Side-chain substitutions in a minibinder against V-type ATPase subunit F

The target is subunit F of a V-type proton-transporting ATPase from Bacillota. Its site is a broad, largely hydrophobic surface formed by helices, strands and the loops between them.

Target sequence: MDKNKIAVVGDPSSVMIFKAVGFDVFYEQEPDQIKRRLHTLADEGYVVIYITEMAASLAADVIDEYATATFPAIIPIPAGSKSLGLGMKRVKENVEKAVGADILFKEG

The binder is an 85-residue minibinder that meets this surface with three helices.

Starting design: PSERELFRRLALAALKPGGEALRLLANGVAYFLKATASKDGPEKKEAIKIALEYFELAARRHPEVAEDEELRELFREVKRVYEAQ

The two are predicted to dock like this:
Amino acid sequence: MDKNKIAVVGDPSSVMIFKAVGFDVFYEQEPDQIKRRLHTLADEGYVVIYITEMAASLAADVIDEYATATFPAIIPIPAGSKSLGLGMKRVKENVEKAVGADILFKEG
Amino acid sequence: PSERELFRRLALAALKPGGEALRLLANGVAYFLKATASKDGPEKKEAIKIALEYFELAARRHPEVAEDEELRELFREVKRVYEAQ
């Protein structure tokens, strides 16, 4: 049960695909509502909580509280080109620290 | 399988580990979601690339990810989607 618990928090247009595949979706717009939802979902044993970047920006302190927890993993959904650039930079930095090179793209 | 079905299978399979492994896999899933919601083109390809980087990092750091047959097959499917772009 707990291993199949996925929650999604954000605006309807951003979360439609999660609902279409049968995952639990929550529409929260206000900072206090988002924060309470994240705590409630964590208490209910959700394994992953996907959250739009806008909603995440309104609840950064709560997301930081769970940053090292085994569960839940609170994961921002990337929203645009800036988010893609930051995501690639973060991954590249971690790979370079581990192996000292950008191995994934060496062939291409 | 369709990209939506691949996304669903990835999202569910990514729940197996916990901690850092879970976070790395779930981040990859989020970027693959971005890709499935994107029009064909460089942004879609870049989102898939980032997803693959997360999956590979998870496997590199966490033996339980590297040894999981279902996750290995799903990563290969995502790589095929990337190469088709």

Binder helix 1 lies near target Phe18, Val21 and Phe23, helix 2 crosses the strands bearing target Tyr50 and Ile75, and helix 3 meets target Leu84, Met88 and Val91. All structures and effects described here are predictions from models, untested by experiment. Each mutant changes only binder residues and is compared with the working design, the best sequence so far.

Tyrosine in place of Phe7, with methionine in place of Lys49, is predicted to be strongly deleterious. In the starting design, Phe7 rests against target Phe18 and Lys49 against target Met88. The substitutions add a hydroxyl at a hydrophobic contact and remove a charge, but the mutant has no reliable modelled position to show which matters.

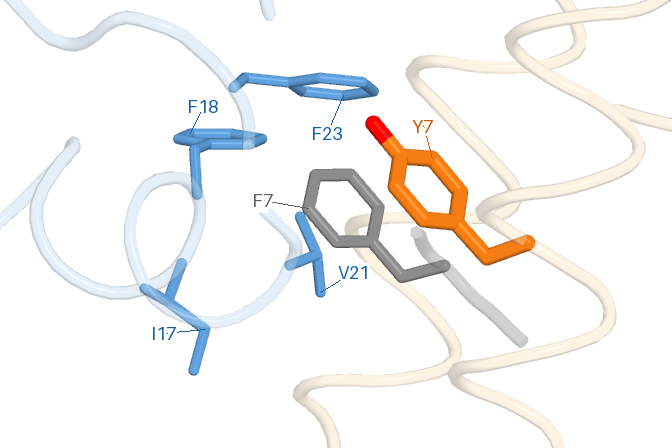
Tyrosine (orange) in place of binder Phe7 (gray), with target Ile17, Phe18, Val21 and Phe23 in blue. Only one of the repeated predictions is pictured each time, with dashes for its possible hydrogen bonds; some don't hold up in repeat predictions, and the text doesn't count them.

Asparagine in place of Lys34, with lysine in place of Ile50, is expected to hurt. Lys34 normally touches target Pro78, while Ile50 nestles among target Leu84, Gly87 and Met88. Burying a charge there could be costly, although the mutant's binding geometry is too uncertain to confirm this.

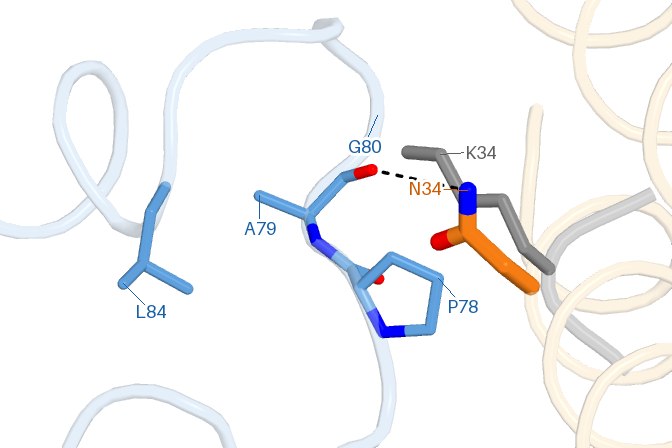
Asparagine in place of binder Lys34, near target Pro78, Ala79, Gly80 and Leu84.

With leucine in place of Ala26 and valine in place of Glu53, predicted binding is reduced. The small Ala26 fits against target Val48, Tyr50 and Ile75, and Glu53 reaches target Met88, Val91 and Phe105. Leucine may crowd the strands, but this mutant also cannot be placed with confidence.

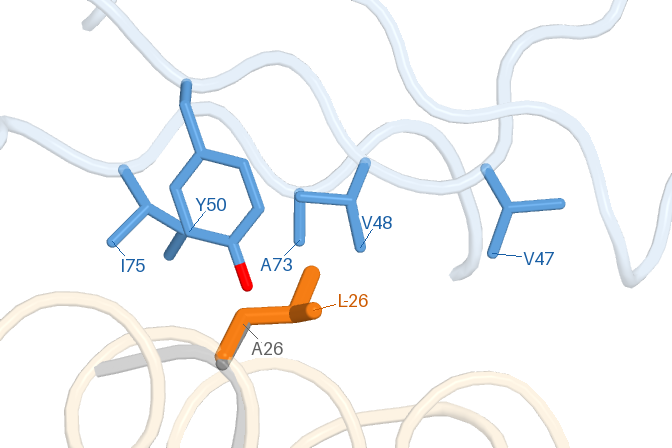
Leucine in place of binder Ala26, laid onto the earlier pose, with target Val48, Tyr50 and Ile75.

Arginine in place of Lys34, with glutamine in place of Leu57, is computed to be unfavorable. The original side chains meet target Pro78 and Asn94, respectively. One substitution enlarges a positive group and the other adds polarity; without a dependable model of the complex, the cause stays open.

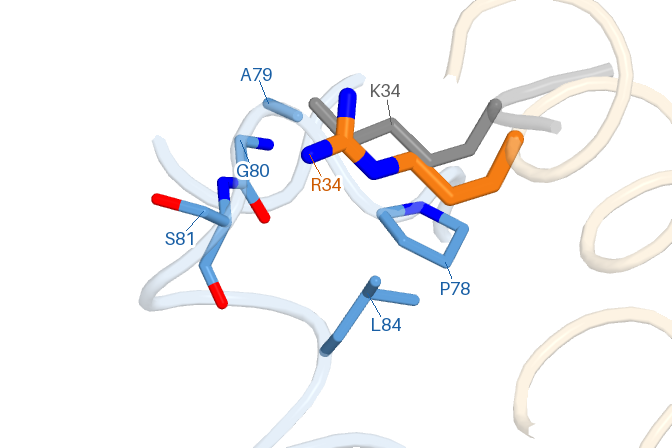
Arginine in place of binder Lys34, near target Pro78, Ala79 and Ser81.

Glutamate in place of Arg4, with valine in place of Thr36, is expected to enhance affinity greatly. Arg4 lies against target Ile17 and Val21, which glutamate only grazes. Thr36 has no consistent partner, whereas valine brushes target Ile17. Such light contacts hardly explain the gain, which might reflect altered charge or the removal of a hydroxyl near a nonpolar surface. Both substitutions enter the working design.

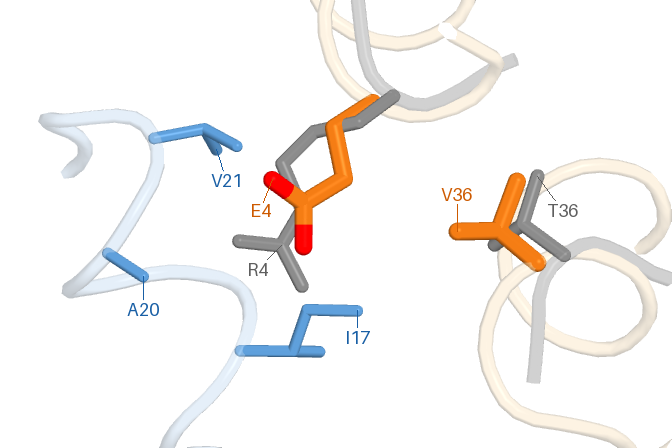
Glutamate and valine in place of binder Arg4 and Thr36, with target Ile17, Ala20 and Val21.

Lysine in place of Arg8, with glutamate in place of Leu15, is predicted to be deleterious. Lysine gains a hydrogen bond to the backbone of target Val21. Glutamate stays near target Ile6 but loses leucine's contacts with target Lys5, Val47 and Val48. Trading a hydrophobic side chain for a carboxylate plausibly outweighs the new bond.

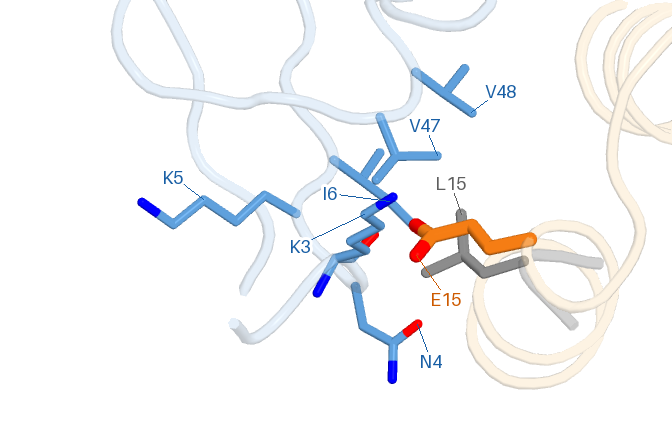
Glutamate in place of binder Leu15, among target Asn4, Ile6, Val47 and Val48.

Methionine in place of Ala26, with isoleucine in place of Tyr31, is expected to reduce affinity sharply. The binder adopts a different pose, in which Met26 keeps target Tyr50 but leaves Ile75 for Ile6, Phe18 and Phe23. Ile31 only skims target Asn4, giving up the ring's contacts with target Pro78 and Leu84. Either change could unseat helix 2.

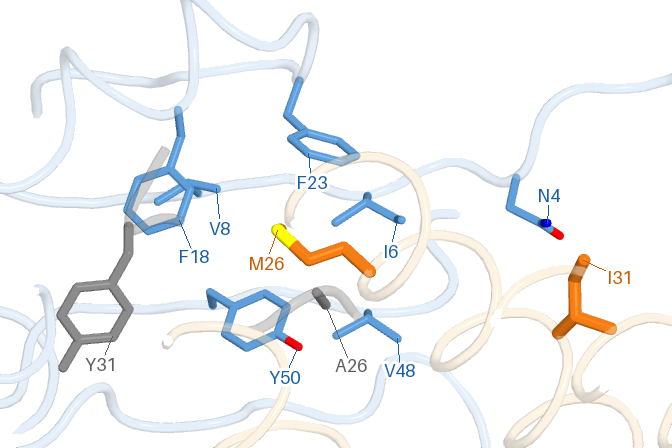
Methionine and isoleucine in place of binder Ala26 and Tyr31, with target Asn4, Ile6, Phe18, Phe23 and Tyr50.

Tyrosine in place of Val29, with arginine in place of Lys34, is computed to be highly unfavorable. Position 29 still touches target Tyr50, but the binder shifts, perhaps to accommodate the ring. Arginine keeps neither lysine's contact with target Pro78 nor its hydrogen bond to the backbone of target Ala79, despite having the same charge.

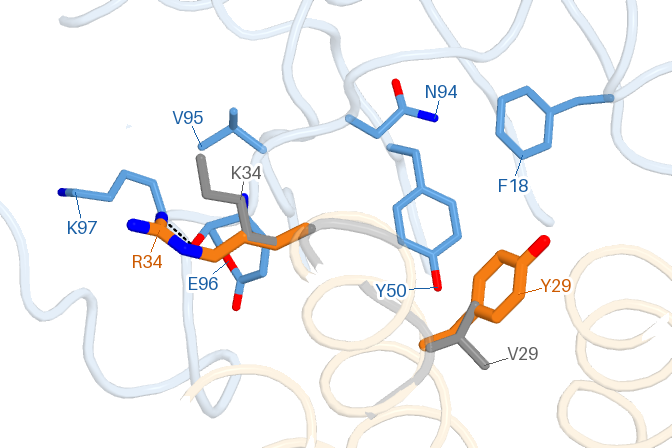
Tyrosine and arginine in place of binder Val29 and Lys34, with the old binder laid onto the new pose, near target Phe18, Tyr50 and Asn94 through Lys97.

With methionine in place of Leu33, predicted binding is improved. Both side chains reach from helix 2 to target Phe18 and Ile77, but methionine exchanges target Ile17 for the strand residues Val8 and Tyr50. Its longer, unbranched chain probably threads further into this hydrophobic recess. This lone substitution accounts for the gain and joins the working design.

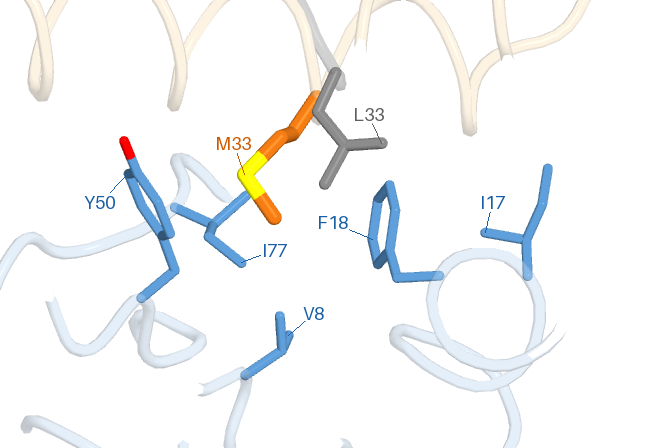
Methionine in place of binder Leu33, among target Val8, Ile17, Phe18, Tyr50 and Ile77.

Methionine in place of Glu43 is expected to hurt considerably. The new helix 3 side chain retains target Leu84 and adds target Gly80 and Ser81, so local contacts do not explain the result. Elsewhere, binder Met33 loses target Val8 and binder Glu4 loses target Val21, suggesting a subtly poorer overall fit.

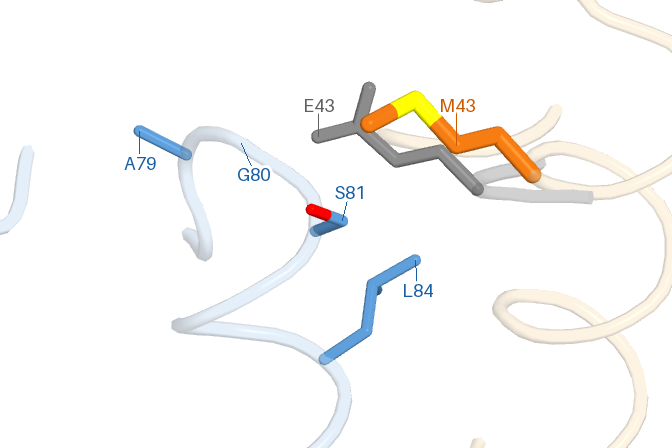
Methionine in place of binder Glu43, beside target Gly80, Ser81 and Leu84.

Methionine in place of Ala30, with isoleucine in place of Arg61, is predicted to be deleterious. Met30 reaches beyond target Tyr50 to Phe18 and Ile77, and position 61 moves from target Ala98 to Val99. The binder shifts, however, and helix 1 loses contacts with target Phe18 and Val21. Extra bulk at the center may lever that helix away.

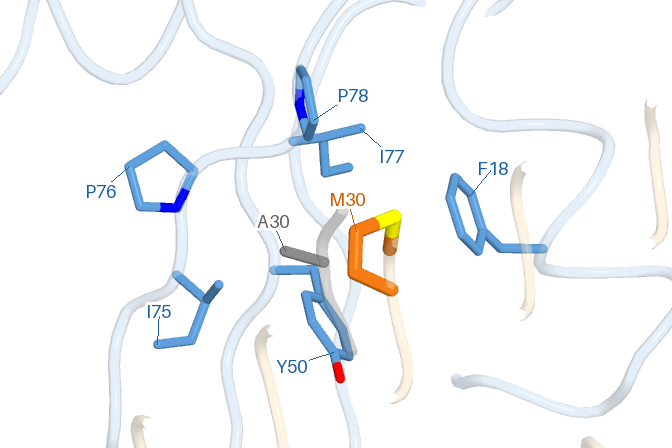
Methionine in place of binder Ala30, near target Phe18, Tyr50 and Ile77.

With glutamate in place of Lys34 and proline in place of Leu57, predicted binding is greatly reduced. In a shifted pose, Glu34 touches target Ile77 and Pro78 but lacks the bond to target Ala79; unlike lysine, a carboxylate cannot donate a hydrogen bond. Proline loses leucine's contacts with target Asn94 and Val95 and probably distorts helix 3.

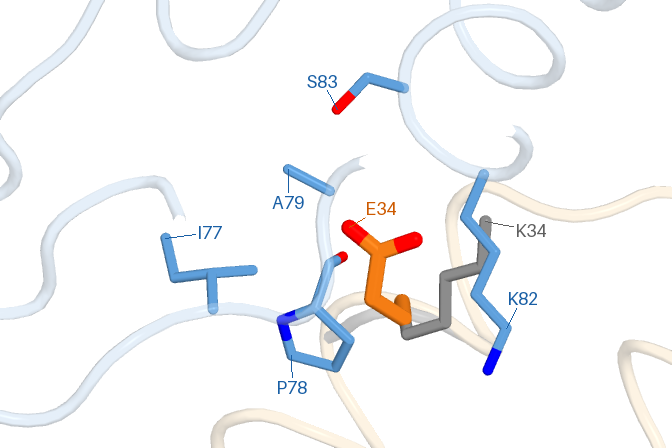
Glutamate in place of binder Lys34, with the old binder laid onto the new pose, near target Ile77, Pro78 and Ala79.

Threonine in place of Val36, with valine in place of Ile50, is computed to be very unfavorable. Threonine gives up the light touch on target Ile17. Valine, a carbon shorter than isoleucine, keeps target Met88 but no longer reaches target Leu84 or Gly87. Both changes remove nonpolar contact, and either may be responsible.

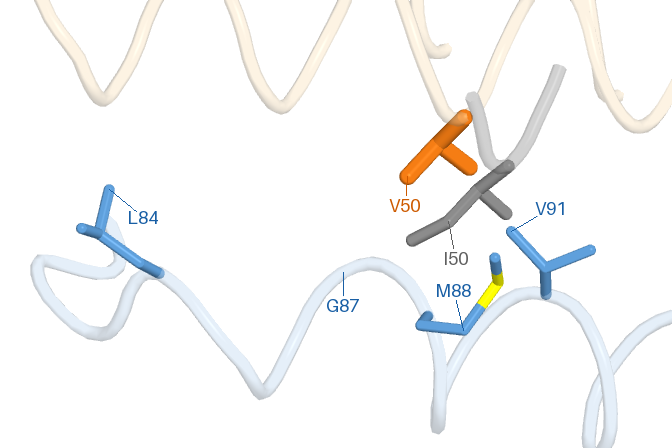
Valine in place of binder Ile50, with target Leu84, Gly87, Met88 and Val91.

Glutamate in place of Asn27 is predicted to be neutral. Either side chain leans on target Ile75, suggesting that this helix 2 position can keep a charged tip in solvent. The working design retains asparagine.

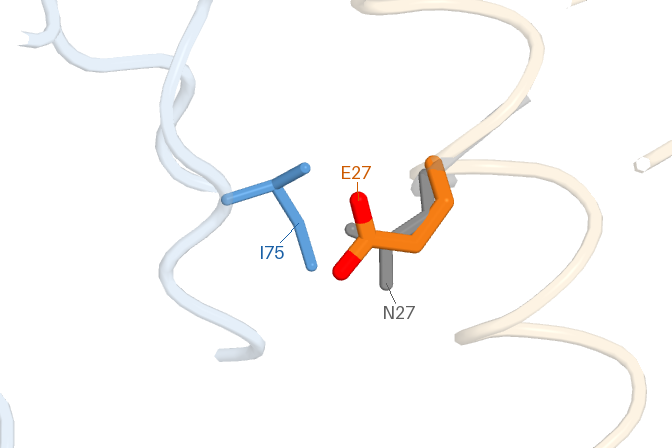
Glutamate in place of binder Asn27, beside target Ile75.

Lysine in place of Glu56 leaves predicted binding essentially unchanged. Glutamate touches target Leu104, while lysine finds no lasting partner. Neither that contact nor the sign of the charge seems important at this spot on helix 3, and glutamate stays.

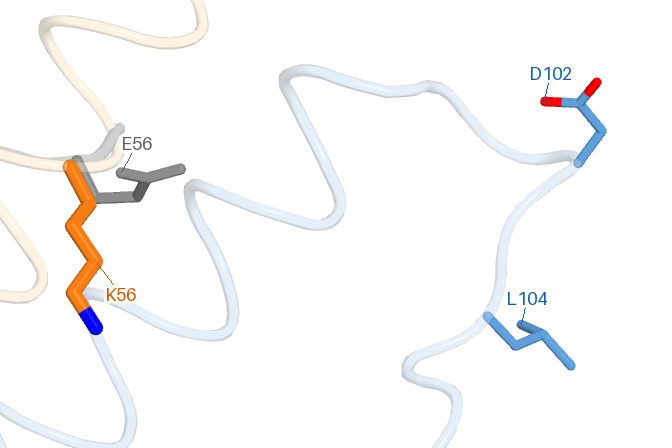
Lysine in place of binder Glu56, near target Asp102 and Leu104.

Valine in place of Ala26 is expected to reduce affinity substantially. Position 26 keeps target Tyr50 but loses target Ile75, while binder Leu15 and Leu22 lose target Val47 and Phe71, respectively. This single substitution suggests that there is little room against the strands, consistent with the earlier mutants carrying leucine or methionine here.

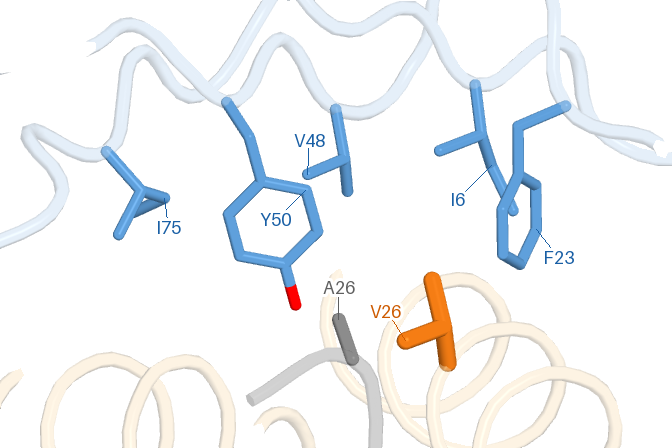
Valine in place of binder Ala26, among target Val48, Tyr50 and Ile75.

Tryptophan in place of Arg8, with phenylalanine in place of Met33, is expected to hurt. Tryptophan retains target Val21 and Phe23 and adds target Lys3. Phenylalanine meets target Ile17, Phe18 and Ile77, just as leucine does, and misses target Val8 and Tyr50. A rigid ring may be unable to follow methionine's path, although tryptophan could share the cost.

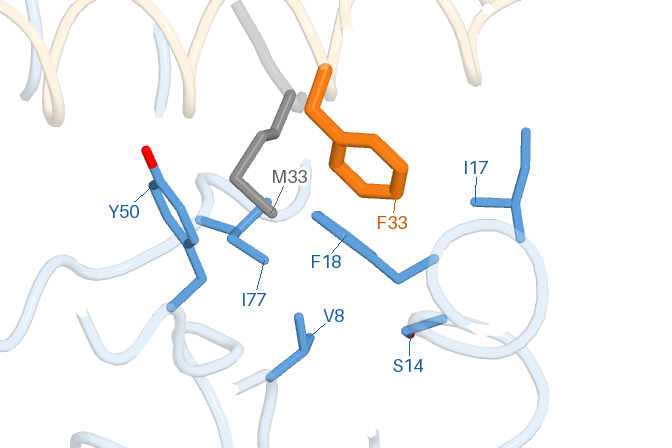
Phenylalanine in place of binder Met33, among target Val8, Ile17, Phe18, Tyr50 and Ile77.

Tyrosine in place of Arg8, with leucine in place of Glu56, is predicted to be strongly deleterious. Tyrosine preserves the contacts with target Val21 and Phe23, and leucine reaches target Val95 as well as Leu104. The penalty may arise elsewhere on helix 3, where binder Ile50 loses target Leu84 and Gly87, and binder Lys49 loses target Met88.

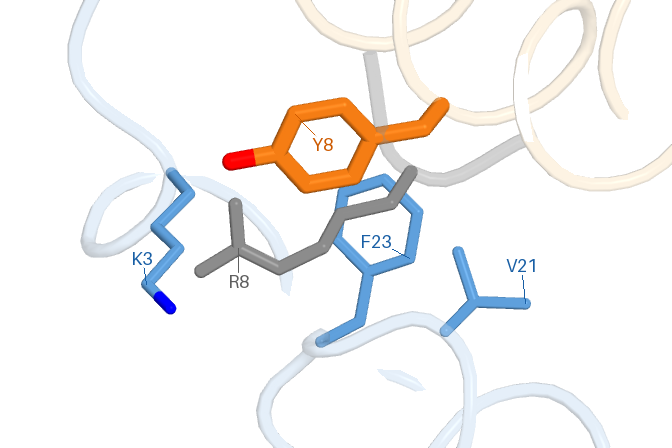
Tyrosine in place of binder Arg8, near target Lys3, Val21 and Phe23.

Leucine in place of Phe7, with isoleucine in place of Val36, is computed to be favorable. Leucine covers the same target residues, Phe18, Val21 and Phe23, and isoleucine still only brushes target Ile17. The contacts do not explain the gain, though a better shape match or greater helix propensity might. Both substitutions are carried forward.

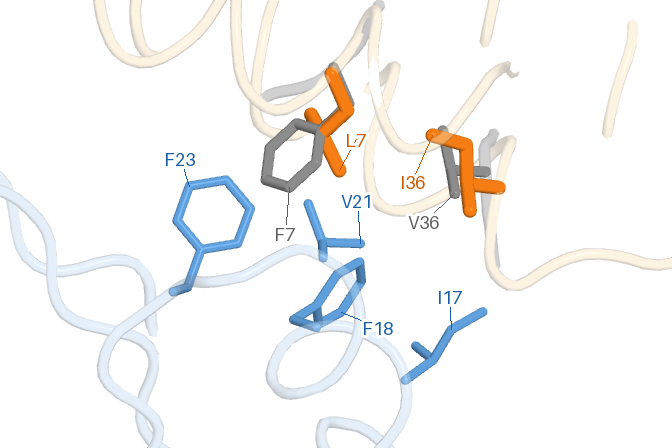
Leucine and isoleucine in place of binder Phe7 and Val36, with target Ile17, Phe18, Val21 and Phe23.

This mutant is the best design overall, with predicted binding greatly improved over the start. It differs from the starting design by carrying Glu4, Leu7, Met33 and Ile36.

Final design: PSEEELLRRLALAALKPGGEALRLLANGVAYFMKAIASKDGPEKKEAIKIALEYFELAARRHPEVAEDEELRELFREVKRVYEAQ

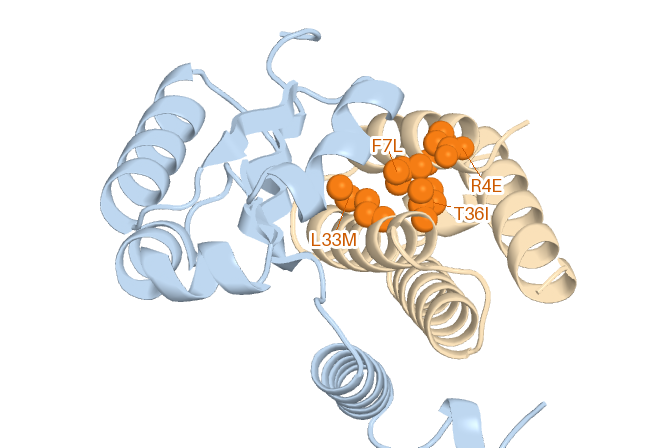
The final complex, with the target pale blue, the binder pale orange and the side chains that differ from the start as orange spheres.

The predictions favor a closely fitted hydrophobic face centered on binder helix 2. Small residues at positions 26, 29 and 30 lie against target Tyr50, with the clearest evidence for alanine at 26. Position 33 favors a flexible methionine reaching target Val8, Phe18, Tyr50 and Ile77. Binder Tyr31 and Lys34 flank target Pro78 and form hydrogen bonds to the target backbone at Ser83 and Ala79, respectively.

On either side, the favored design uses aliphatic side chains: Leu7 against target Phe18, Val21 and Phe23, Leu15 against target Ile6, Val47 and Val48, and Ile50 against target Leu84 and Met88. These preferences, like those for Glu4, Tyr31, Lys34 and a nonpolar residue at 36, rest on paired substitutions and are less certain. Binder positions 27 and 56 tolerate the charge changes tried.

The predictions argue against methionine at 43 and bulk at 26 and, more tentatively, against bulk at 29 or 30, aromatic rings at 8, charge at 15 or 50, and proline within helix 3. Extra contact at one position is not expected to help if it loosens the fit of the rest of the interface.